Minibinder design against an actinomycete cupin protein

The site on this quercetin dioxygenase-like cupin family protein from Actinomycetes posed a mixed chemical problem. A short helix rich in aliphatic side chains lay among loops bearing proline and phenylalanine, interspersed with polar and charged groups. A binder had to cover the greasy surface while providing for any polar atoms it shielded from water.

Target sequence: MTTPEVGTELVNPVAGTKTVFVATATSTDGEHVEVEATYPPNSTRPARHVHPSQTEHFAVLAGSLEVRRGGEAFTAGVGEEFSVEPGVAHQMWAGDDGAVFRWRTSPALRTGELYCSMWECARDNDWAPSGLQMLEAVSAFGDEFRLA

Starting binder sequence: NIAMSKKYDELLEKLGKFLEKKMSPMLKSSFGITAEEFLEEIRSVVDYYLNEEGDPKKAAKFMKKQLKRLKGLSGDDEELDKIEIMHEEIVGN

This is the structural model for those sequences.
């Protein structure tokens, strides 16, 4: 299990995504993990999911995010911020211009390690990992991530 | 082993319905695959252990591991619980 450092970059050249750690569990003594994330235009819509005990906070730096949070639907543009509370089902994806955003998760737990596990799985499998490979990569992180 | 393969075929049919109902959007968005593709991946491994290696203990170990992983992601789910019980019956004979 890889633990990221501040400045660690996770680039997926096939998905067109980039994640740069600006704070880690180690650097914040477990208080939060924070990344600057880059999504391509019209990024794939994720499944609705929850974080059982973590709050997420997002600040859009470029482009826009399409957000579904609980029963709400909205677009967050440059300079806008929003949060997702523990246990609230949500999903988000980039709009027509892509998105660059700050993404903070509190408390940190092993969220940084989850991101690294998924990235390493993709990297090690030609950026096209199988379903079983991805299931293995995420299966230890039930405290950080569950389906809604 | 035709009898064992038939029991697993019945389990895999129910697993496919669970994946379609509960997991399909995540499989598509995060894994880049359909529920049908993921089910066929699982079936392929089970069939390999049962028919090419002739080792039902390896098939059982593999399936038990995947069901545990899926339960970790889905949390409590009545259909997944029933599938786990079916698998225990296959294993326990």
């Amino acid at each position: 299990m890889t633990t990221p450092e501040v400045g660690t970059e996770l680039v997926n050249p096939v998905a067109g995504t980039k994640t740069v750690f600006v704070a880690t569990a180690t650097s914040t003594d477990g208080e939060h993990v924070e990344v600057e994330a880059t999504y391509p235009p019209n990024s794939t819509r994720p499944a609705r999911h929850v974080h059982p005990s973590q709050t997420e906070h997002f600040a859009v730096l470029a482009g826009s995010l399409e957000v579904r949070r609980g029963g709400e639907a909205f677009t967050a543009g440059v300079g806008e911020e929003f949060s997702v509370e523990p246990g609230v089902a949500h999903q988000m994806w980039a709009g027509d211009d892509g998105a660059v955003f700050r993404w903070r998760t509190s408390p940190a737990l092993r969220t940084g390690e989850l991101y690294c596990s998924m990235w390493e799985c993709a990297r090690d499998n030609d950026w096209a990992p199988s379903g079983l490979q991805m299931l293995e990569a995420v299966s230890a992180f039930g405290d950080e991530f569950r389906l809604a | 082993n035709i009898a064992m393969s038939k029991k697993y075929d019945e389990l895999l049919e129910k697993l496919g319905k669970f994946l379609e109902k509960k997991m399909s959007p995540m499989l598509k968005s995060s894994f880049g695959i359909t529920a049908e593709e993921f089910l066929e991946e699982i079936r392929s491994v089970v069939d390999y252990y049962l028919n090419e290696e002739g080792d039902p203990k390896k098939a059982a170990k593999f399936m038990k591991k995947q069901l545990k992983r899926l339960k970790g992601l889905s949390g409590d789910d009545e259909e997944l619980d029933k599938i786990e019980i079916m698998h225990e019956e296959i294993v326990g004979n």

The starting design, a helical minibinder of 93 residues, met the target helix spanning Gly131 to Ser139 and the loops around Ala47 and Leu147. All structures and binding effects described here came from computer modelling, and none was measured. Each mutant carried replacements in the binder and was compared with the template, meaning the best design up to that point.

Mutant 1. Phe31Met/Glu41Met altered the first and second binder helices. Phe31 had rested on target Gly131, Met134 and Leu135, while Glu41 had hydrogen-bonded to target Ser130 and the backbone of Gly131 and Leu132, also packing against the latter. The pair was predicted to destabilize the complex greatly, and the template was kept. No reliable binding arrangement emerged. Losing either the aromatic ring or the carboxylate could have been responsible.

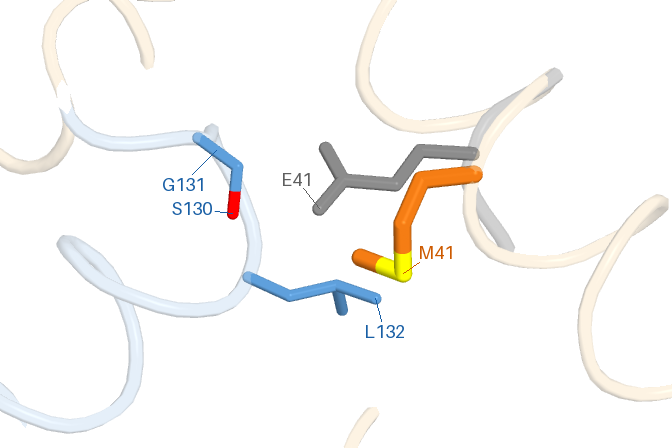
Glu41Met near target Ser130, Gly131 and Leu132, overlaid on the template's pose, with the old side chain gray, the new one orange and target residues blue. Throughout, dashed lines are the polar contacts of just the one model drawn; some don't hold up in repeat predictions, and the text doesn't count them.

Mutant 2. Ile42Leu moved a side-chain branch at a second-helix position that had only grazed target Leu132. This was predicted to destabilize the complex and was not adopted. Leu42 did pack against Leu132, so the contacts did not explain the loss.

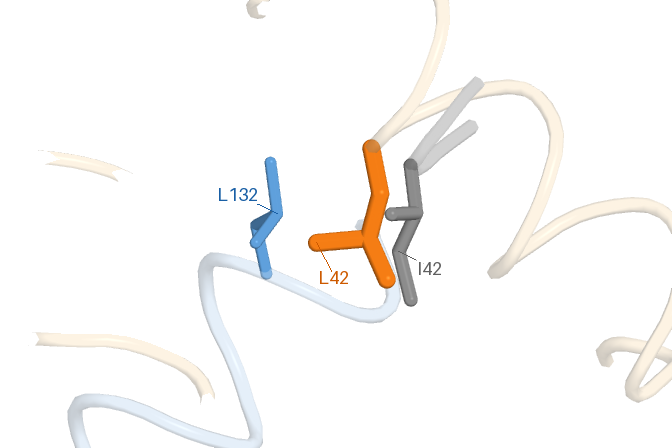
Ile42Leu beside target Leu132.

Mutant 3. Glu41Leu, on its own, put a hydrocarbon where the acid had bonded to target Ser130, Gly131 and Leu132. Severe destabilization of the complex was predicted, leaving the template unchanged. The mutant could not be placed on the target with confidence. Gly131 and Leu132 begin the target helix, where backbone NH groups lack the usual helical partners. Glu41 probably capped that end by accepting their hydrogen bonds, which leucine cannot do.

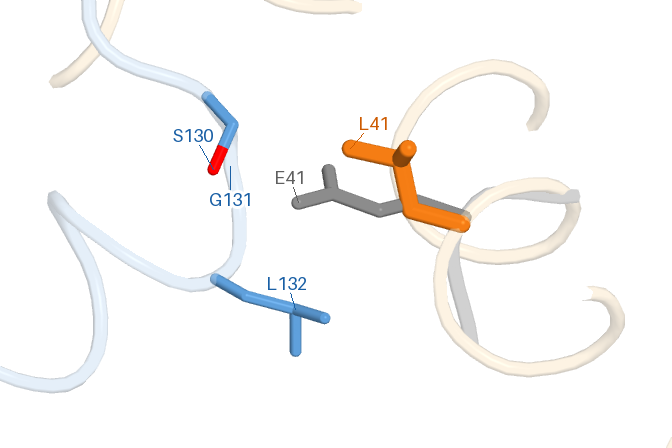
Glu41Leu near target Ser130, Gly131 and Leu132, overlaid on the template's pose.

Mutant 4. Pro25Ala/Phe38Tyr/Gln66Phe touched each of the three interface helices. Pro25 had contacted target Ala47, Phe38 had covered target Gly131, Leu132 and Leu135, and Gln66 had leaned on Leu132. Together they were predicted to destabilize the complex strongly and were discarded. The pose was too uncertain to read. A buried hydroxyl at position 38 or crowding at 66 was plausible, but neither was tested separately.

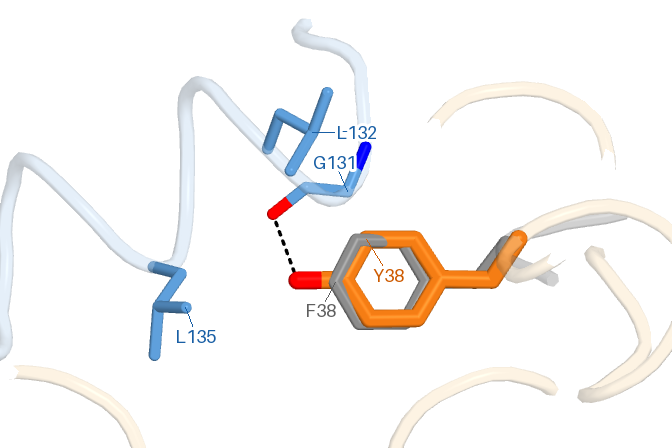
Phe38Tyr with target Gly131, Leu132 and Leu135.

Mutant 5. Pro25Glu/Met26Phe/Lys28Arg reworked the first helix. Pro25 and Met26 had both touched target Ala47, Met26 had also reached target Leu147, and Lys28 had made no lasting contact. This combination was predicted to stabilize the complex and became the template. Glu25 still touched Ala47, Arg28 stayed unengaged, and Phe26 added target Phe145 to the methionine's partners, although binder Phe31 slipped off target Gly131 and Leu135. The broader ring may have filled the space between the target loops better, but the benefit could be assigned only to the set.

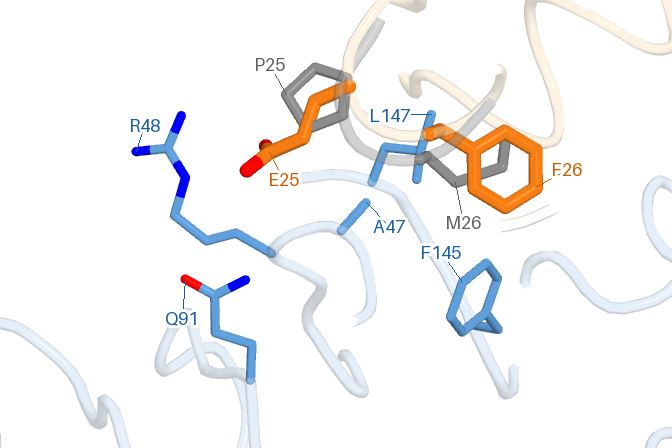
Met26Phe and Pro25Glu among target Ala47, Arg48, Gln91, Phe145 and Leu147.

Mutant 6. In Met23Ile/Ser29Phe, the outgoing methionine had packed on target Leu147, and the serine had touched target Pro46 while hydrogen-bonding to the Ala47 backbone. The modelled complex was destabilized, so neither replacement was retained. Ile23 and Phe29 kept the respective packing partners, but the hydrogen bond disappeared and binder Leu73 lost target Val138. Removing the serine hydroxyl was a likely cost, though Ile23 may have contributed.

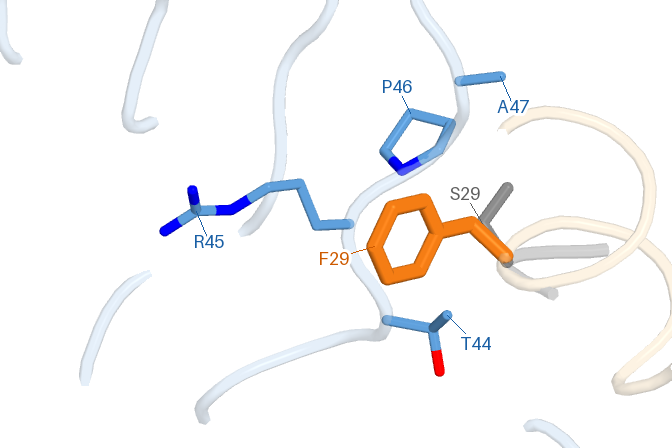
Ser29Phe beside target Thr44, Arg45, Pro46 and Ala47.

Mutant 7. Gly72Val/Ser74Met enlarged two small residues in the third helix. Gly72 had lain at the fringe of target Ser139, Gly142, Phe145 and Arg146, and Ser74 had scarcely reached target Leu147. Stabilization of the complex was predicted, and both replacements entered the template. Val72 now packed against Ser139 and Met74 against Leu147. The pair probably extended the buried surface at a loosely filled edge, with their individual shares unknown.

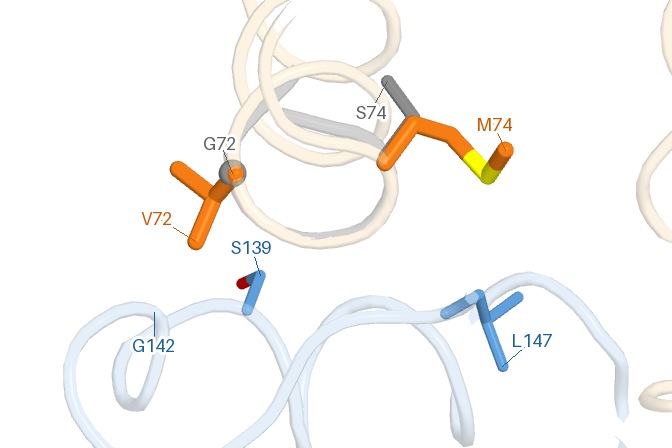
Gly72Val and Ser74Met with target Ser139, Gly142 and Leu147.

Mutant 8. Phe31Trp/Phe38Glu exchanged two aromatic residues. In this template Phe31 lay against target Pro129 and Met134, and Phe38 against target Gly131, Leu132 and Leu135. The prediction was a heavily destabilized complex, and the mutant was dropped. It had no dependable pose. Placing a charge against the leucines was probably costly, and the larger indole may also have fitted poorly.

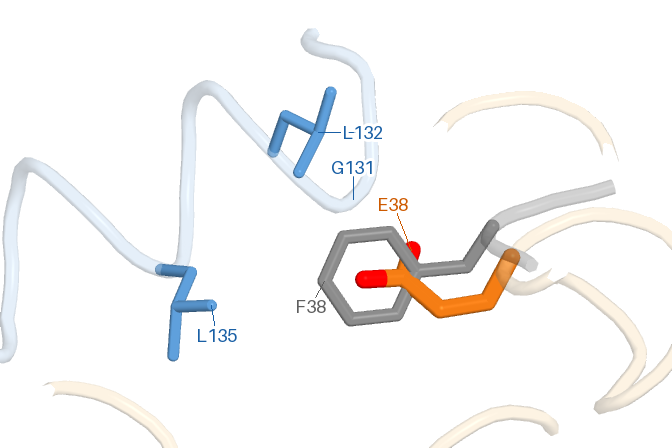
Phe38Glu facing target Gly131, Leu132 and Leu135.

Mutant 9. Leu27Tyr/Phe31Leu/Phe38Asp replaced the same phenylalanines, along with a leucine that had brushed target Met134. These too were predicted to destabilize the complex greatly, and the template stood. Again no convincing arrangement was found. Tyrosine, glutamate and aspartate at position 38 had all accompanied large losses, suggesting that this spot disfavored polar groups, although each came with other replacements.

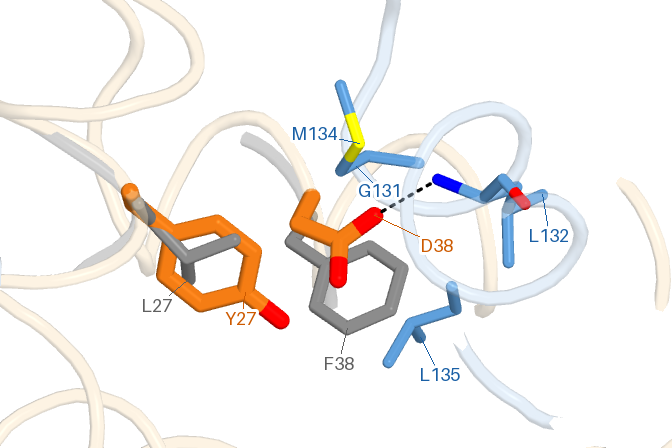
Phe38Asp and Leu27Tyr near target Gly131, Leu132, Met134 and Leu135.

Mutant 10. Glu41Leu/Val45Tyr combined replacement of the acid bonded to target Ser130, Gly131 and Leu132 with enlargement of a valine just within reach of Leu132. A large predicted destabilization of the complex ruled it out. Both new side chains packed on Leu132, but the capping bonds were gone and binder Phe38 lost target Leu135. Extra packing, and a new hydrogen bond from binder Glu25 to target Gln91, apparently could not make up for the missing carboxylate.

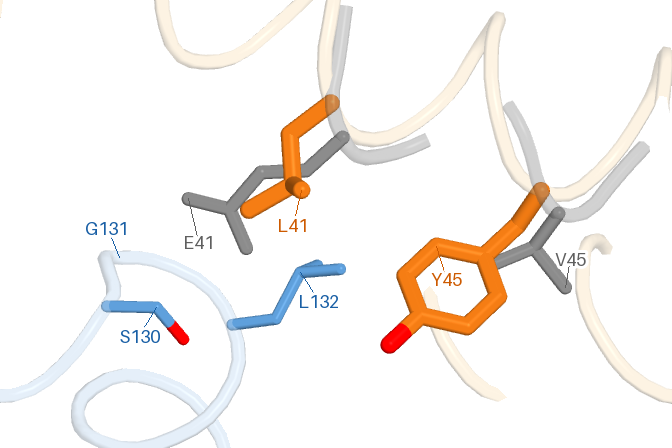
Glu41Leu and Val45Tyr beside target Ser130, Gly131 and Leu132.

Mutant 11. Ile33Val removed one carbon from a binder loop residue that had skimmed target Ser130 and Gly131. It was predicted to stabilize the complex and was carried forward. Val33 packed on Gly131, while binder Phe31 left target Pro129 and regained Gly131 and Leu135. Binder Leu73 also gained Leu135, though it stopped packing on target Leu147, and binder Phe26 lost target Met134. The shorter side chain may have let the binder settle more snugly on the target helix.

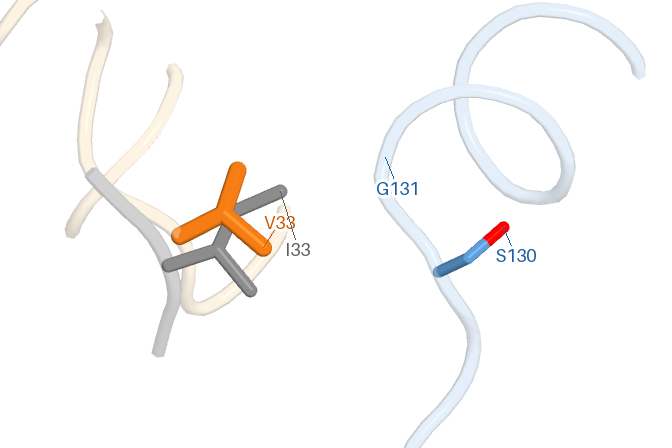
Ile33Val next to target Ser130 and Gly131.

Mutant 12. Glu41Arg/Leu70Met reversed the charge facing target Ser130, Gly131 and Leu132 and changed a third-helix residue resting on target Leu135. The complex was predicted to be far less stable, and the template was retained. Met70 still touched Leu135, whereas Arg41 packed on Leu132 without the hydrogen bonds. Arginine is a donor and a poor partner for backbone NH groups, which fitted the capping explanation, though Met70 was not assessed alone.

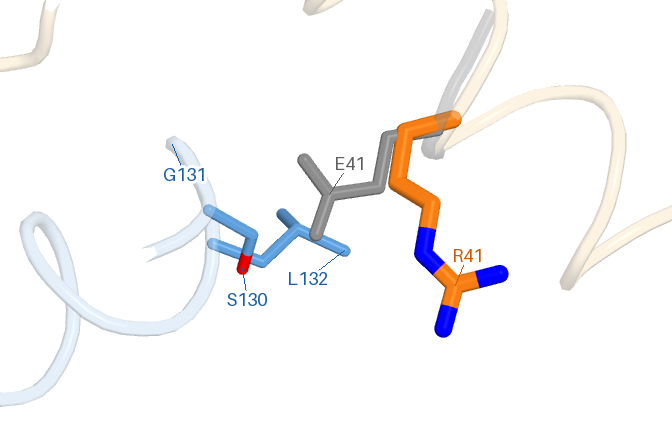
Glu41Arg with target Ser130, Gly131 and Leu132.

Mutant 13. Arg69Lys conserved the charge of a third-helix residue that had packed along target Leu135, Glu136 and Ser139 and formed a salt bridge with Glu136. The replacement was predicted to destabilize the complex and was set aside. Lysine kept all those interactions, but binder Phe31 and Leu73 both lost Leu135, with Leu73 returning to target Leu147. Charge alone seemed insufficient, and arginine's longer, flat-ended side chain may have supported the surrounding packing.

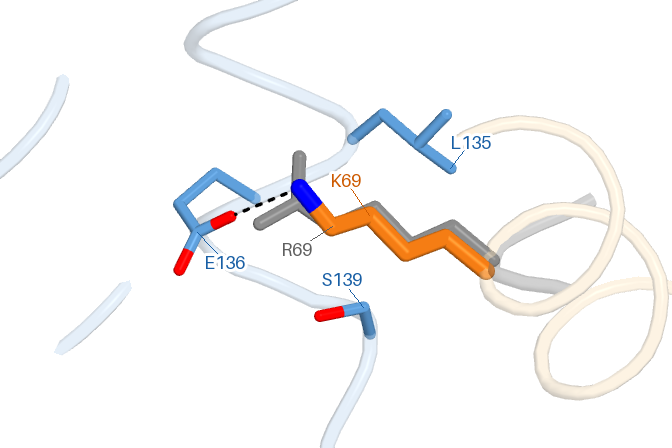
Arg69Lys alongside target Leu135, Glu136 and Ser139.

Mutant 14. Phe31Tyr/Ile42Val/Leu70Phe changed three residues around the target helix. Phe31 had covered target Gly131, Met134, Leu135 and Val138, Ile42 had lightly touched target Leu132, and Leu70 had met Leu135. Predicted destabilization of the complex meant that none was kept. Val42 packed on Leu132 and Phe70 on Leu135, while Tyr31 held Met134 but shifted toward target Ala122, Trp127 and Pro129. Binder Met23 lost target Leu147, and binder Leu73 traded Leu135 for Leu147. Weaker coverage of Leu135 may have mattered, but no single replacement could be blamed.

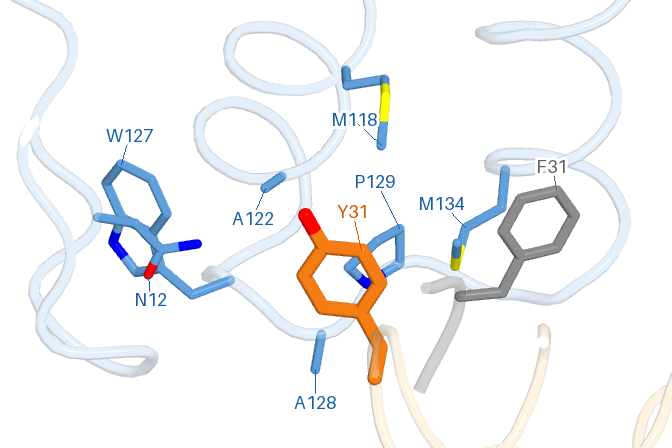
Phe31Tyr near target Trp127, Pro129 and Met134, with the old binder superimposed on the new pose.

Mutant 15. Ser29Met/Leu73Asn acted on two residues that bonded to the target backbone. Ser29 had used its hydroxyl to reach target Ala47, while Leu73 had bonded main chain to main chain with target Leu147 and packed on target Leu135, Val138 and Phe145. The pair was predicted to destabilize the complex sharply and was rejected. Met29 touched only target Pro46. Asn73 kept the main-chain bond and added one to the Phe145 backbone, but gave up the nonpolar packing. That bond probably could not repay the loss of both the leucine's burial and the serine's hydroxyl.

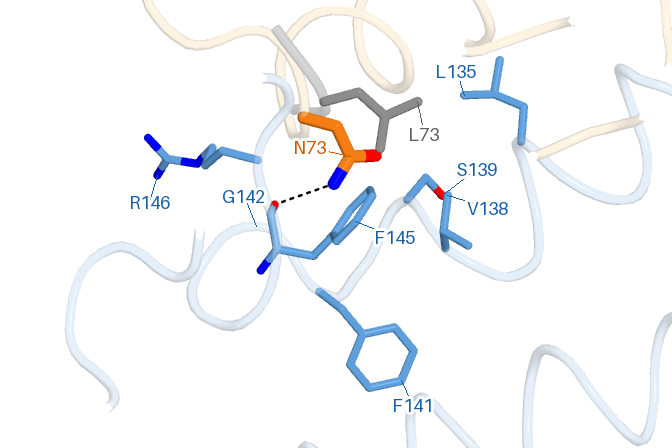
Leu73Asn among target Leu135, Val138, Ser139, Phe145 and Arg146.

Mutant 16. Ser30Lys/Arg69Asp/Leu73Met replaced a serine in marginal contact with target Met134, the arginine paired with target Glu136, and the leucine seated against target Leu135, Val138 and Phe145. Modelling indicated a greatly destabilized complex, and the template remained. The binder adopted a different pose, in which Lys30 formed a salt bridge with Glu136, Asp69 hydrogen-bonded to target Ser130 and Met73 touched target Leu132. Repulsion between Asp69 and Glu136 may have helped make the original arrangement unfavorable.

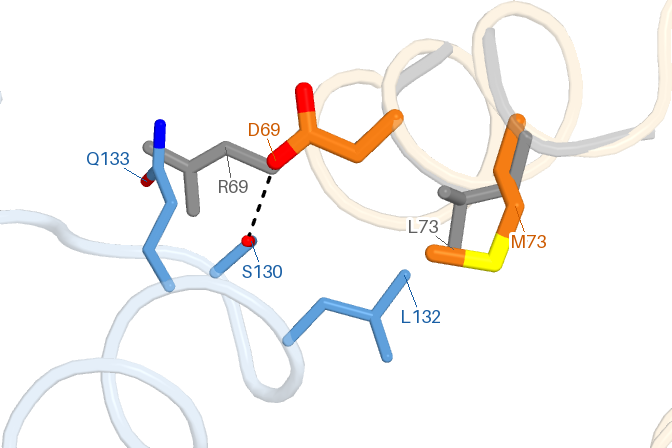
Arg69Asp and Leu73Met near target Ser130, Leu132 and Gln133, with the old binder superimposed on the new pose.

The best design overall was mutant 11, carrying Pro25Glu/Met26Phe/Lys28Arg/Ile33Val/Gly72Val/Ser74Met. Its interface was modelled with confidence, and it was predicted to form a far more stable complex than the starting design.

Final binder sequence: NIAMSKKYDELLEKLGKFLEKKMSEFLRSSFGVTAEEFLEEIRSVVDYYLNEEGDPKKAAKFMKKQLKRLKVLMGDDEELDKIEIMHEEIVGN

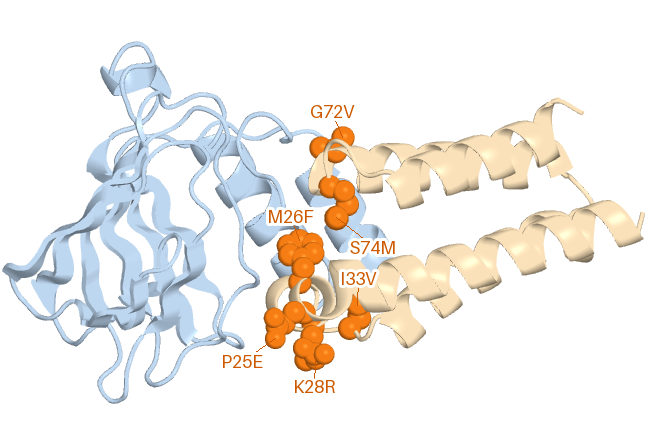
The whole final complex, with the target pale blue, the binder pale orange and side chains differing from the start shown as orange spheres.

The predictions favored a nonpolar core held in place by well-matched polar groups. The clearest preference was for binder Glu41, accepting hydrogen bonds at the start of the target helix. Arginine suited position 69, opposite target Glu136, better than lysine did, and the small hydroxyl of binder Ser29 appeared to suit the target Ala47 backbone. Binder Phe31, Phe38, Leu70 and Leu73 covered the helix face formed by target Leu132, Met134, Leu135 and Val138, although the evidence for each came from combined replacements.

Around that core, the predictions favored a compact valine at binder position 33 against target Gly131. As parts of sets, they also favored Phe26 near target Phe145 and Leu147, Val72 against target Ser139 and Met74 against Leu147. They argued against nonpolar or positive residues at binder position 41 and leucine at 42 and, less conclusively, against polar groups at 38 or 73, an acid at 69 and bulky hydrophobic residues at 29.